# Design review: a minibinder for an archaeal J domain-containing protein

The starting design was an 81-residue, three-helix minibinder, modelled against a J domain-containing protein from unclassified Thermoplasmatales.

Starting binder: SSMAEQGLRFFYEVVDNMLIDLIFRGDLIKAKLESLKRMANMVLNQAEEVEKVMPDSKIVQQVKSDTQELIRDLERFIRAA

Target sequence: MKKDYYEILGVSRDSTKDEIKRAYRNLALKYHPDRNNDKESEEKFKEIAEAYAVLFDEEKRKLYDMQGHSGIEKNYSYEEIFKETYFSDLFHDINSEESFEDLFRSFFGFNEKKKNGK

Predicted structure:
């Protein structure tokens, strides 16, 4: 019997997306392959990644909450489980340090020295 | 909440999501992690500036705390890379 994804991440069924992200990050750091070069850690790293992929995606999470592992396995191939959209459409334009800095400075009012006469 | 508070939360979330993406893809390259750390430091520095004018904002205090945690985690990933 497959372990419950909420149990794998150590979060409650009521957890917010932020709590799920934090749990995943903490566990990923703990089981990072470069820090723990054993088979158990590698398997744990994959296990937490699957739990995250399902629980962080709103549609997959709803399906999991309704139908458990059976619902996920019936509706998604293994590859499709790990296909994630981590960013909303709002975030998709920010994909580099340069684009981050440009938007950040624009938002907080840091001026580039450039001006136009328009 | 104010626009400054919303902006701090937004930019923190961007960096946090970028780290999660690197972890998930298994793309924990030192140069990329260092780039995220620079971005996180920009957020932290700005949170400290906003805190000077909004010292009682729980949102600013929380973003500051969350960003410090993110930087510590980034440093640990960098050491492991």
């Amino acid at each position: 019997m497959k372990k419950d994804y909420y149990e794998i991440l150590g979060v409650s069924r009521d957890s917010t997306k932020d709590e799920i992200k934090r749990a995943y990050r903490n566990l990923a750091l703990k089981y990072h392959p470069d820090r723990n070069n054993d088979k158990e850690s590698e398997e744990k790293f994959k296990e937490i990644a699957e739990a995250y992929a399902v629980l962080f995606d709103e549609e997959k999470r709803k399906l999991y909450d309704m139908q458990g592992h059976s619902g996920i396995e019936k509706n998604y191939s293994y590859e499709e489980i790990f296909k994630e959209t981590y960013f909303s459409d709002l975030f998709h334009d920010i994909n580099s340090e340069e684009s981050f800095e440009d938007l950040f400075r624009s938002f907080f009012g840091f001026n580039e020295k450039k001006k136009n006469g328009k | 909440s104010s626009m400054a508070e919303q902006g701090l939360r937004f930019f923190y979330e961007v960096v946090d999501n970028m780290l999660i993406d690197l972890i998930f893809r298994g793309d924990l390259i030192k140069a990329k992690l260092e780039s995220l750390k620079r971005m996180a430091n920009m957020v932290l520095n700005q949170a400290e500036e906003v805190e000077k004018v909004m010292p009682d904002s729980k949102i600013v205090q929380q973003v500051k705390s969350d960003t410090q945690e993110l930087i510590r985690d980034l440093e640990r990933f960098i050491r492991a890379a």

Binder helix 1 ran through the middle of the site. Its Phe10, Phe11 and Val14 met hydrophobic target residues between Leu90 and Phe108, its Asp16 paired with target Lys21 and Arg25, and its Ile20 and Phe24 lay near target Tyr52 and Ala53. Helix 2 flanked the target from Glu97 onward, while helix 3 followed the stretch from target Arg22 to Arg35.

All structures and binding outcomes here were computed, not measured. Mutations always refer to the binder.

## 1. Val14→Ala + Leu19→His

With Val14→Ala + Leu19→His, the target was predicted to be held far more weakly than by the starting design, which remained the current lead. In helix 1, Val14 had nestled among target Phe91, Ile94 and Phe100, while Leu19 only grazed target Arg25. The variant could not be placed reliably. Alanine may have underfilled the hydrophobic patch, although histidine could also have contributed.

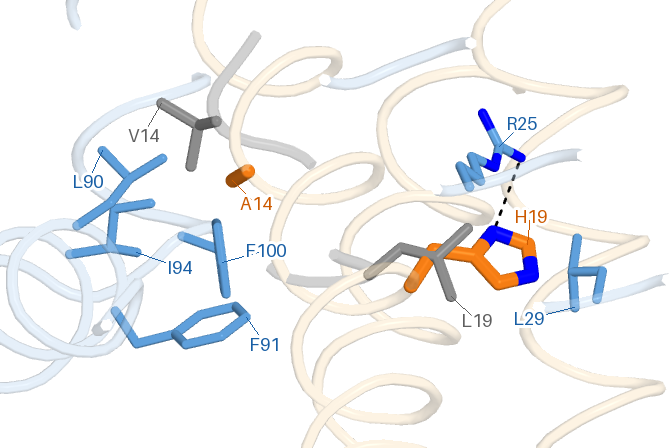
Val14→Ala + Leu19→His, with old side chains gray, new ones orange and target residues, including Arg25, Phe91, Ile94 and Phe100, blue. Each close-up shows one of several predicted models, with close polar atoms joined by dashes; the description keeps to bonds found in a majority of the models.

## 2. Ile20→Thr + Ala80→Leu

Applied to the current lead, Ile20→Thr + Ala80→Leu favored predicted binding, and both were carried forward. Threonine in helix 1 kept isoleucine's contacts with target Tyr24, Arg25 and Tyr52, exchanged target Tyr86 for Lys21, and hydrogen-bonded to target Arg25. Leucine, near the end of helix 3, reached target Leu29 as well as His32 and Arg35. Either the hydroxyl beside a basic residue or the added nonpolar surface could explain the gain.

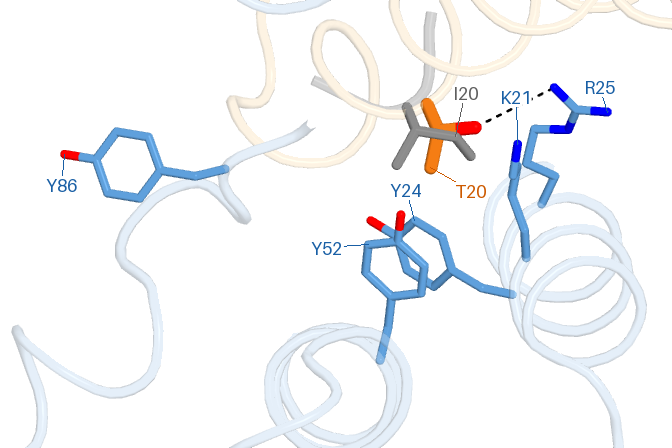
Ile20→Thr beside target Lys21, Tyr24, Arg25, Tyr52 and Tyr86.

## 3. Asn17→Ser + Thr20→Ile + Arg76→Glu

Introduced into the current lead, Asn17→Ser + Thr20→Ile + Arg76→Glu was roughly neutral for computed binding and was not kept. Serine gave up asparagine's hydrogen bond to target Lys21 but touched target Phe91. Isoleucine lost the bond to target Arg25, and glutamate still rested on target Leu29. A salt bridge gained between binder Glu13 and target Lys21 may have compensated, so neither lost bond appeared indispensable.

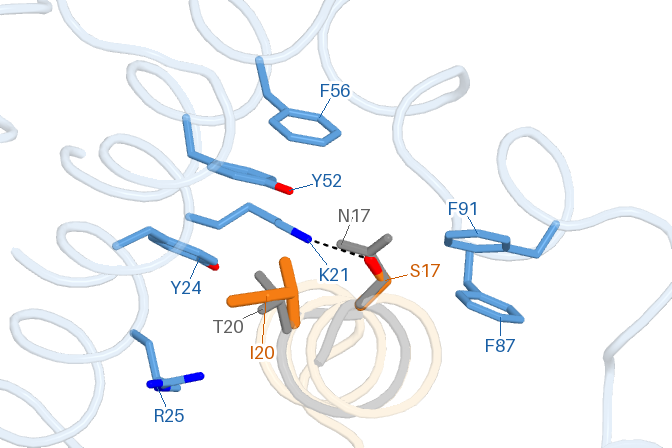
Thr20→Ile and Asn17→Ser near target Lys21, Arg25, Tyr52, Phe87 and Phe91.

## 4. Val14→Ile + Arg25→Trp + Leu28→Met

The predicted binding outcome for Val14→Ile + Arg25→Trp + Leu28→Met, against the current lead, was a large loss, and the design was dropped. Binder Val14 had sat against target Phe91, Ile94 and Phe100, binder Arg25 had paired with target Glu84, and binder Leu28 had touched target His32. No dependable complex emerged, leaving crowding by isoleucine and removal of the salt bridge as possible causes.

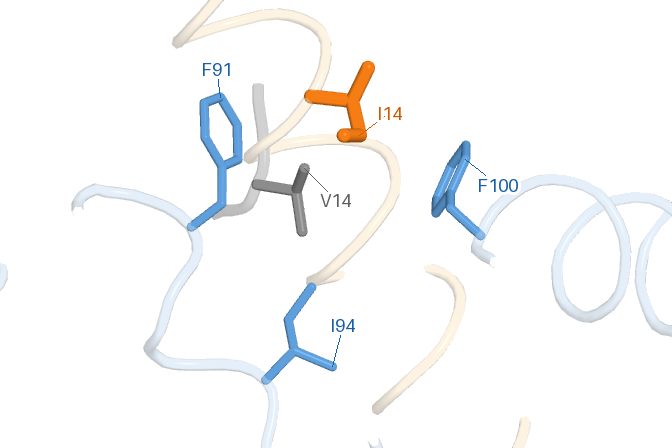
Val14→Ile among target Phe91, Ile94 and Phe100.

## 5. Phe10→Tyr + Arg38→Met

The Phe10→Tyr + Arg38→Met variant was expected to bind about as tightly as the current lead, which stayed in place. Tyrosine lost phenylalanine's contact with target Phe91 but hydrogen-bonded to the backbone of target Leu90. In helix 2, methionine replaced a salt bridge to target Glu97 with simple packing. These exchanges may have been small or may have cancelled.

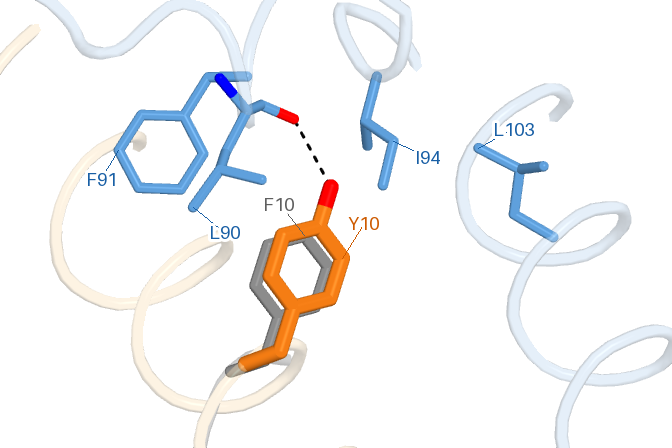
Phe10→Tyr beside target Leu90, Phe91, Ile94 and Leu103.

## 6. Asp66→Gln + Phe77→Lys

Had Asp66→Gln + Phe77→Lys been adopted, the predicted hold on the target would have been far weaker. In helix 3, Asp66 had formed a salt bridge with target Arg22, and Phe77 had covered target Leu29. Neither replacement maintained a contact. Removing an acid and adding a lysine probably suited this basic target helix poorly, as did losing the aromatic ring.

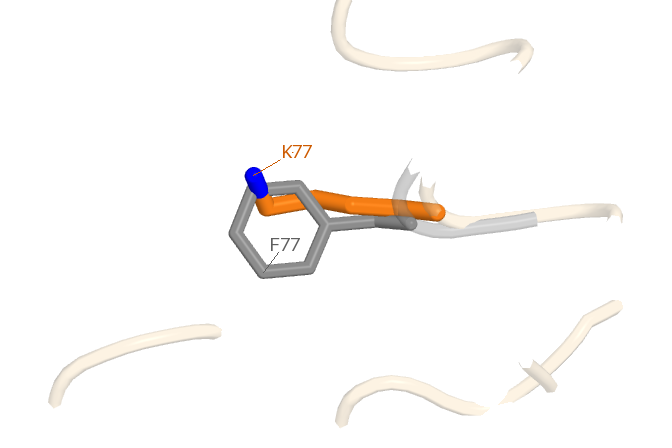
Phe77→Lys, with the old binder laid onto the new pose and no target residue close enough to draw.

## 7. Asn17→Trp + Thr20→Gln + Ser35→His

Applied to the current lead, Asn17→Trp + Thr20→Gln + Ser35→His strongly disfavored modelled binding and was set aside. The original side chains had hydrogen-bonded to target Lys21, Arg25 and Glu97, respectively. Their replacements only packed: tryptophan against target Glu84 and Phe87, glutamine against target Tyr52, and histidine against target Glu97. Binder Phe10 and Val14 also left target Ile94, suggesting that the extra bulk displaced helix 1.

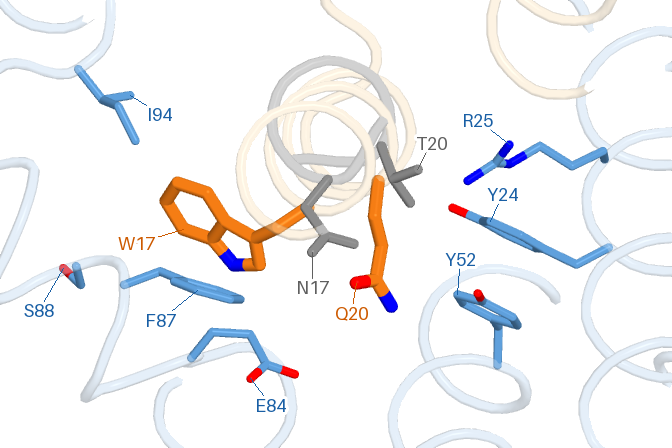
Thr20→Gln and Asn17→Trp near target Tyr24, Arg25, Tyr52, Glu84 and Phe87.

## 8. Phe11→Met + Leu19→Lys + Arg25→Lys

Introduced into this binder, Phe11→Met + Leu19→Lys + Arg25→Lys was a major setback for predicted binding and was discarded. Binder Phe11 had been surrounded by target Phe100, Leu103, Phe104, Phe107 and Phe108. Binder Leu19 had touched target Arg25, while the binder's own Arg25 paired with target Glu84. The new arrangement was too uncertain to interpret, but methionine may have filled the aromatic cluster poorly, and binder Lys19 may have repelled target Arg25.

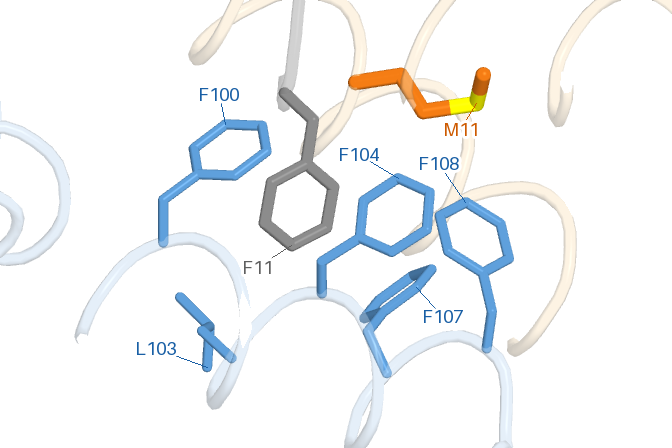
Phe11→Met, laid onto the earlier design's pose, among target Phe100, Leu103, Phe104, Phe107 and Phe108.

## 9. Phe10→Tyr + Phe24→Trp

For Phe10→Tyr + Phe24→Trp, the computed binding outcome was a loss, and the current lead stood. Tyrosine retained only target Ile94, losing target Leu90 and Phe91. Tryptophan met the same target residues as phenylalanine had: Ala49, Tyr52, Ala53 and Phe82. Because the tyrosine had been tolerated in design 5, an oversized ring at binder position 24 was a plausible cause, though never isolated.

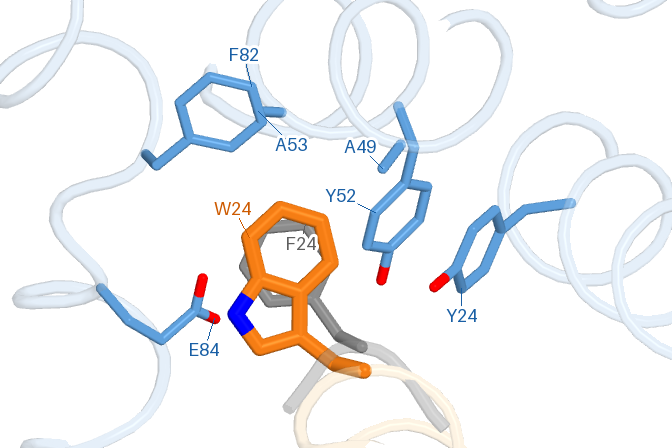
Phe24→Trp beside target Ala49, Tyr52, Ala53 and Phe82.

## 10. Phe11→Tyr + Asn17→Asp + Met18→Lys

The Phe11→Tyr + Asn17→Asp + Met18→Lys variant was predicted to bind more tightly than the current lead and replaced it. Tyrosine preserved the aromatic packing and added a hydrogen bond to the backbone of target Leu103. Aspartate turned the hydrogen bond with target Lys21 into a salt bridge and also reached target Ser88 and Phe91. Where methionine had only brushed the surface, lysine lay against target Phe91 and bonded to the backbone of target Ile94. Any of these additions could have helped.

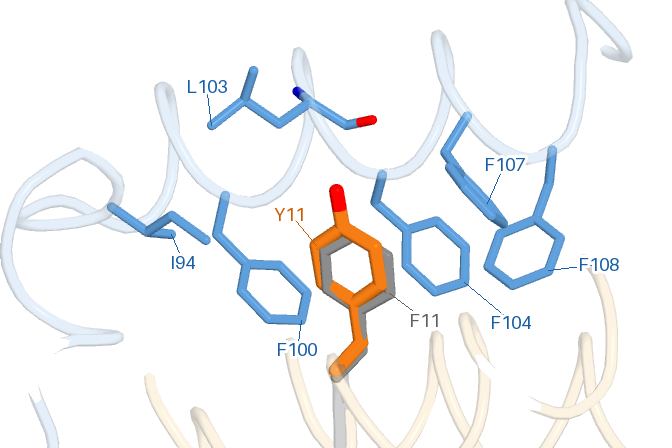
Phe11→Tyr among target Ile94, Phe100, Leu103, Phe104, Phe107 and Phe108.

## 11. Leu28→Ala + Ile29→Thr

With Leu28→Ala + Ile29→Thr, the target was expected to be held more tightly, and both loop mutations joined the current lead. Alanine gave up leucine's contact with target His32, and binder position 29 had no lasting contact before or after. Elsewhere, binder Lys18 gained packing against target Ile94, while binder Asp17 left target Phe87. The contacts did not explain the gain.

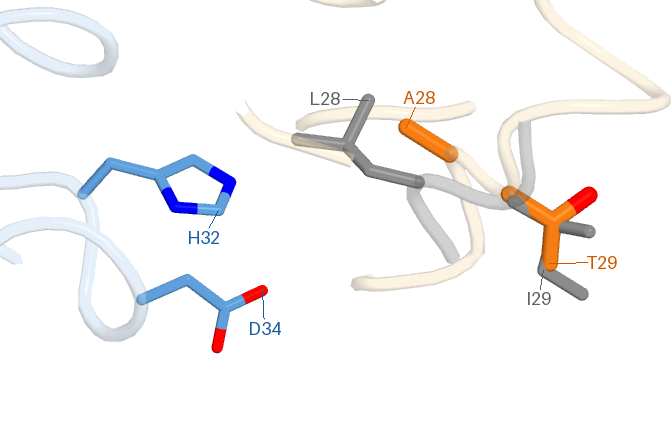
Leu28→Ala + Ile29→Thr near target His32 and Asp34.

## 12. Lys37→Leu + Asp73→Gln + Arg76→Glu

Applied to the current lead, Lys37→Leu + Asp73→Gln + Arg76→Glu was about neutral for predicted binding and was not retained. Binder position 37 stayed off the interface. In helix 3, glutamine traded a salt bridge with target Arg25 for hydrogen bonds to target Arg25 and Asn26. Glutamate gained a bridge to target Arg35, while binder Glu69 lost its bridge to target Arg22. The polar changes plausibly balanced out.

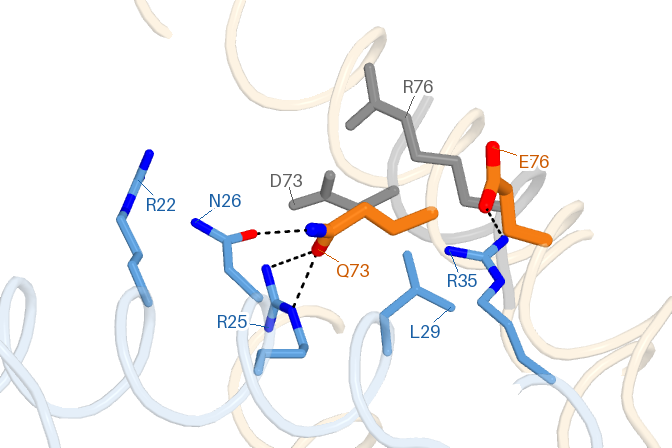
Asp73→Gln and Arg76→Glu near target Arg22, Arg25, Asn26, Leu29 and Arg35.

## 13. Leu22→Ala + Ala31→Glu + Glu69→Asp

Introduced together, Leu22→Ala + Ala31→Glu + Glu69→Asp improved modelled binding, and the design became the current lead. Binder positions 22 and 31 made no persistent target contact in either form, and the shorter aspartate lost the salt bridge to target Arg22. The mutated sites thus offered no explanation. The effect may have been indirect, since binder Asp17 regained target Phe87, and binder Lys18 packed against target Phe91 and bonded to its backbone.

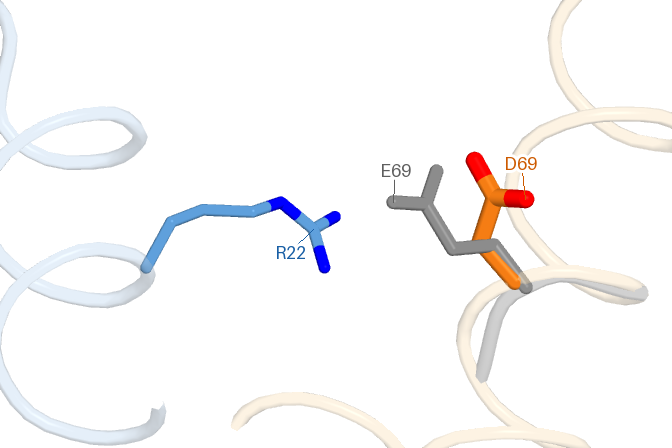
Glu69→Asp with target Arg22.

## 14. Asp17→Phe + Gln46→Val + Arg76→Val

The predicted binding outcome for Asp17→Phe + Gln46→Val + Arg76→Val was a large loss against the current lead, which was kept. Phenylalanine reached target Phe56 but forfeited the salt bridge to target Lys21, and neighboring binder Lys18 and Asp21 lost packing. The valines preserved their predecessors' contacts, with binder Val46 adding target Phe110. Extra hydrophobic contact apparently could not make up for what was lost around binder position 17.

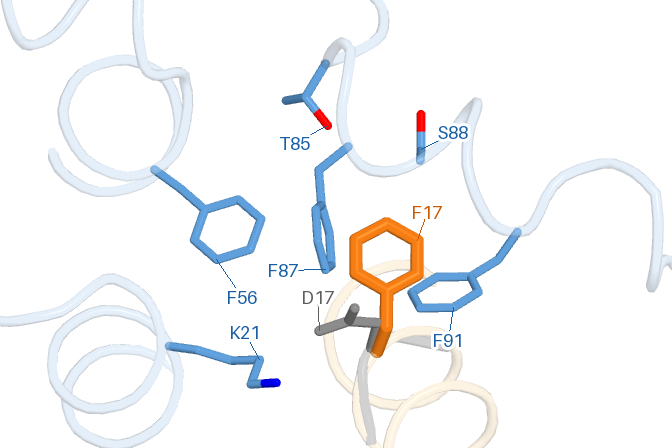
Asp17→Phe beside target Lys21, Phe56, Phe87 and Phe91.

## 15. Tyr11→Phe + Thr20→Ile

The Tyr11→Phe + Thr20→Ile variant was expected to bind far less tightly than the current lead and was dropped. Both reversions kept most of their packing but removed hydroxyls, which had bonded to the backbone of target Leu103 and to target Arg25. Binder Asp16 also lost its backbone hydrogen bond to that arginine. Since Thr20→Ile had been tolerated in design 3, the tyrosine may have mattered more, although the backgrounds differed.

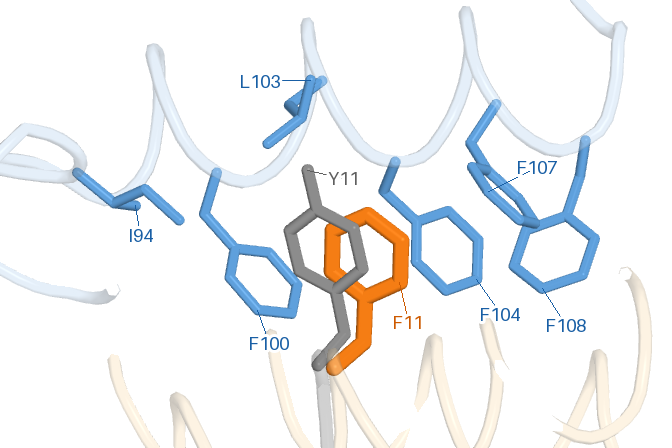
Tyr11→Phe among target Phe100, Leu103, Phe104, Phe107 and Phe108.

## 16. Tyr11→Phe + Phe24→Met

With Tyr11→Phe + Phe24→Met, the computed hold on the target was far weaker, and the current lead remained. Phenylalanine again lacked the bond to the backbone of target Leu103. Methionine kept most of binder Phe24's contacts and gained a backbone hydrogen bond to target Tyr24, but lost target Ala49. This repeated loss strengthened the case for the tyrosine hydroxyl without separating it from the other mutation.

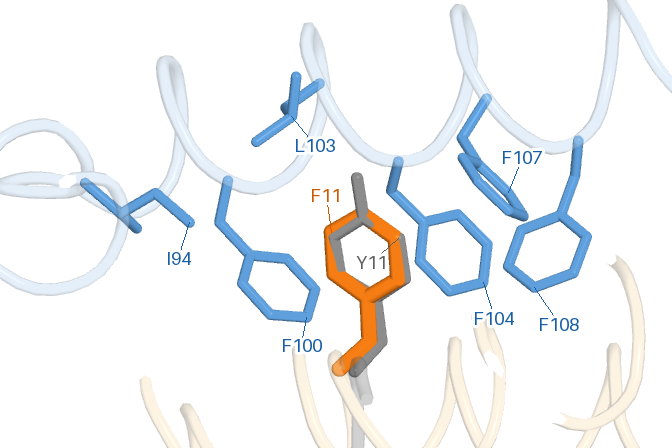
Tyr11→Phe near target Ile94, Phe100, Leu103 and Phe107.

## 17. Phe10→Gln + Met39→Leu + Leu70→Phe

Applied to the current lead, Phe10→Gln + Met39→Leu + Leu70→Phe disfavored predicted binding and was not adopted. Glutamine only skimmed target Leu90, where phenylalanine had packed. Leucine kept methionine's contacts with target Glu97 and Phe100, though binder Arg38 lost packing against that glutamate. Binder position 70 stayed at the fringe of target Arg25. Thinner hydrophobic cover over target Leu90 was one possible cause.

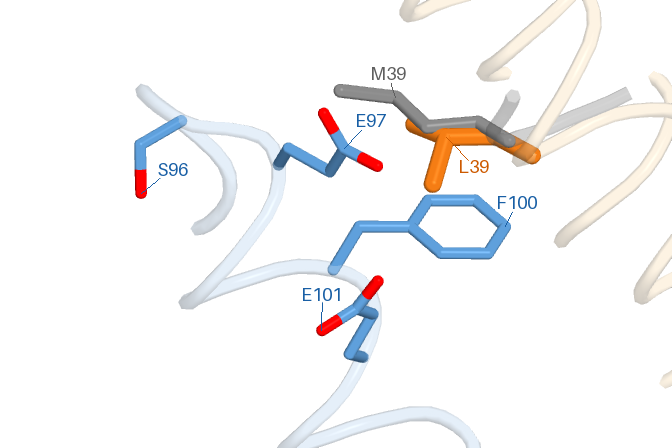
Met39→Leu beside target Ser96, Glu97, Phe100 and Glu101.

## 18. Asp17→Met + Arg38→Lys

Introduced into the current lead, Asp17→Met + Arg38→Lys was a large setback for modelled binding and was rejected. Lysine kept arginine's salt bridge to target Glu97 and added another to target Glu101. Methionine lay against target Lys21, Phe56, Phe87 and Phe91 but could not replace aspartate's charge pairing with target Lys21. As in design 14, exchanging a small acid for a larger nonpolar residue seemed the likelier cause.

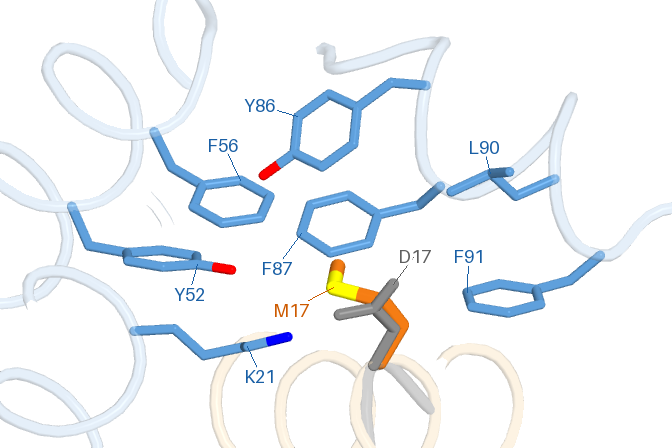
Asp17→Met beside target Lys21, Phe56, Phe87 and Phe91.

## The resulting binder

Design 13 was the best overall and was predicted to bind far better than the start. It carried Phe11→Tyr + Asn17→Asp + Met18→Lys + Ile20→Thr + Leu22→Ala + Leu28→Ala + Ile29→Thr + Ala31→Glu + Glu69→Asp + Ala80→Leu, and its interface was modelled with confidence.

Final binder: SSMAEQGLRFYYEVVDDKLTDAIFRGDATKEKLESLKRMANMVLNQAEEVEKVMPDSKIVQQVKSDTQDLIRDLERFIRLA

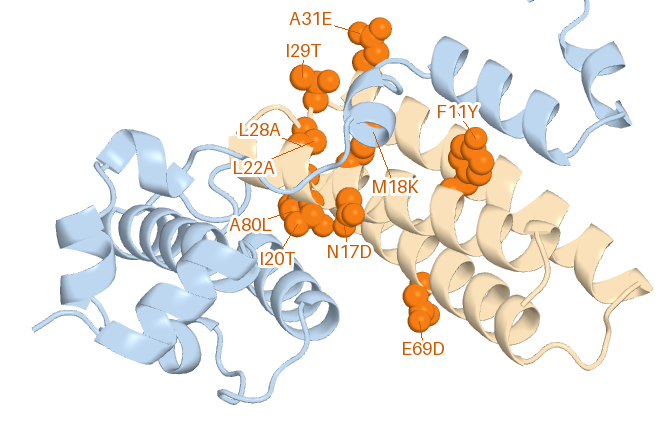
The whole final complex, with the target pale blue, the binder pale orange and side chains that differ from the start as orange spheres.

## What this target wants from a binder

The predictions favored a helix 1 that combined close packing with well-placed polar groups, although mutations always came in combination, so individual preferences remain inferences. On the binder, that meant tyrosine at 11, with its ring in the target's phenylalanine cluster and its hydroxyl available to the backbone, valine at 14, and phenylalanine at 24. Between them, the favored pattern was aspartate at 17 facing target Lys21, lysine at 18 reaching the target backbone, and threonine at 20 beside target Arg25. Binder position 10 appeared to suit an aromatic ring.

On helix 3, the predictions favored hydrophobic Phe77 and Leu80 over target Leu29 and His32. Binder Asp16 and Asp73 complemented target Arg25, while Ser35 and Arg38 of helix 2 met target Glu97. The salt bridges from binder positions 38, 69 and 73 nevertheless seemed replaceable.

The predictions disfavored designs that put bulky residues at binder position 17, resized Val14, replaced Phe24, removed the ring or hydroxyl from Tyr11, or placed lysine at 19 or 77, opposite the target's basic helix.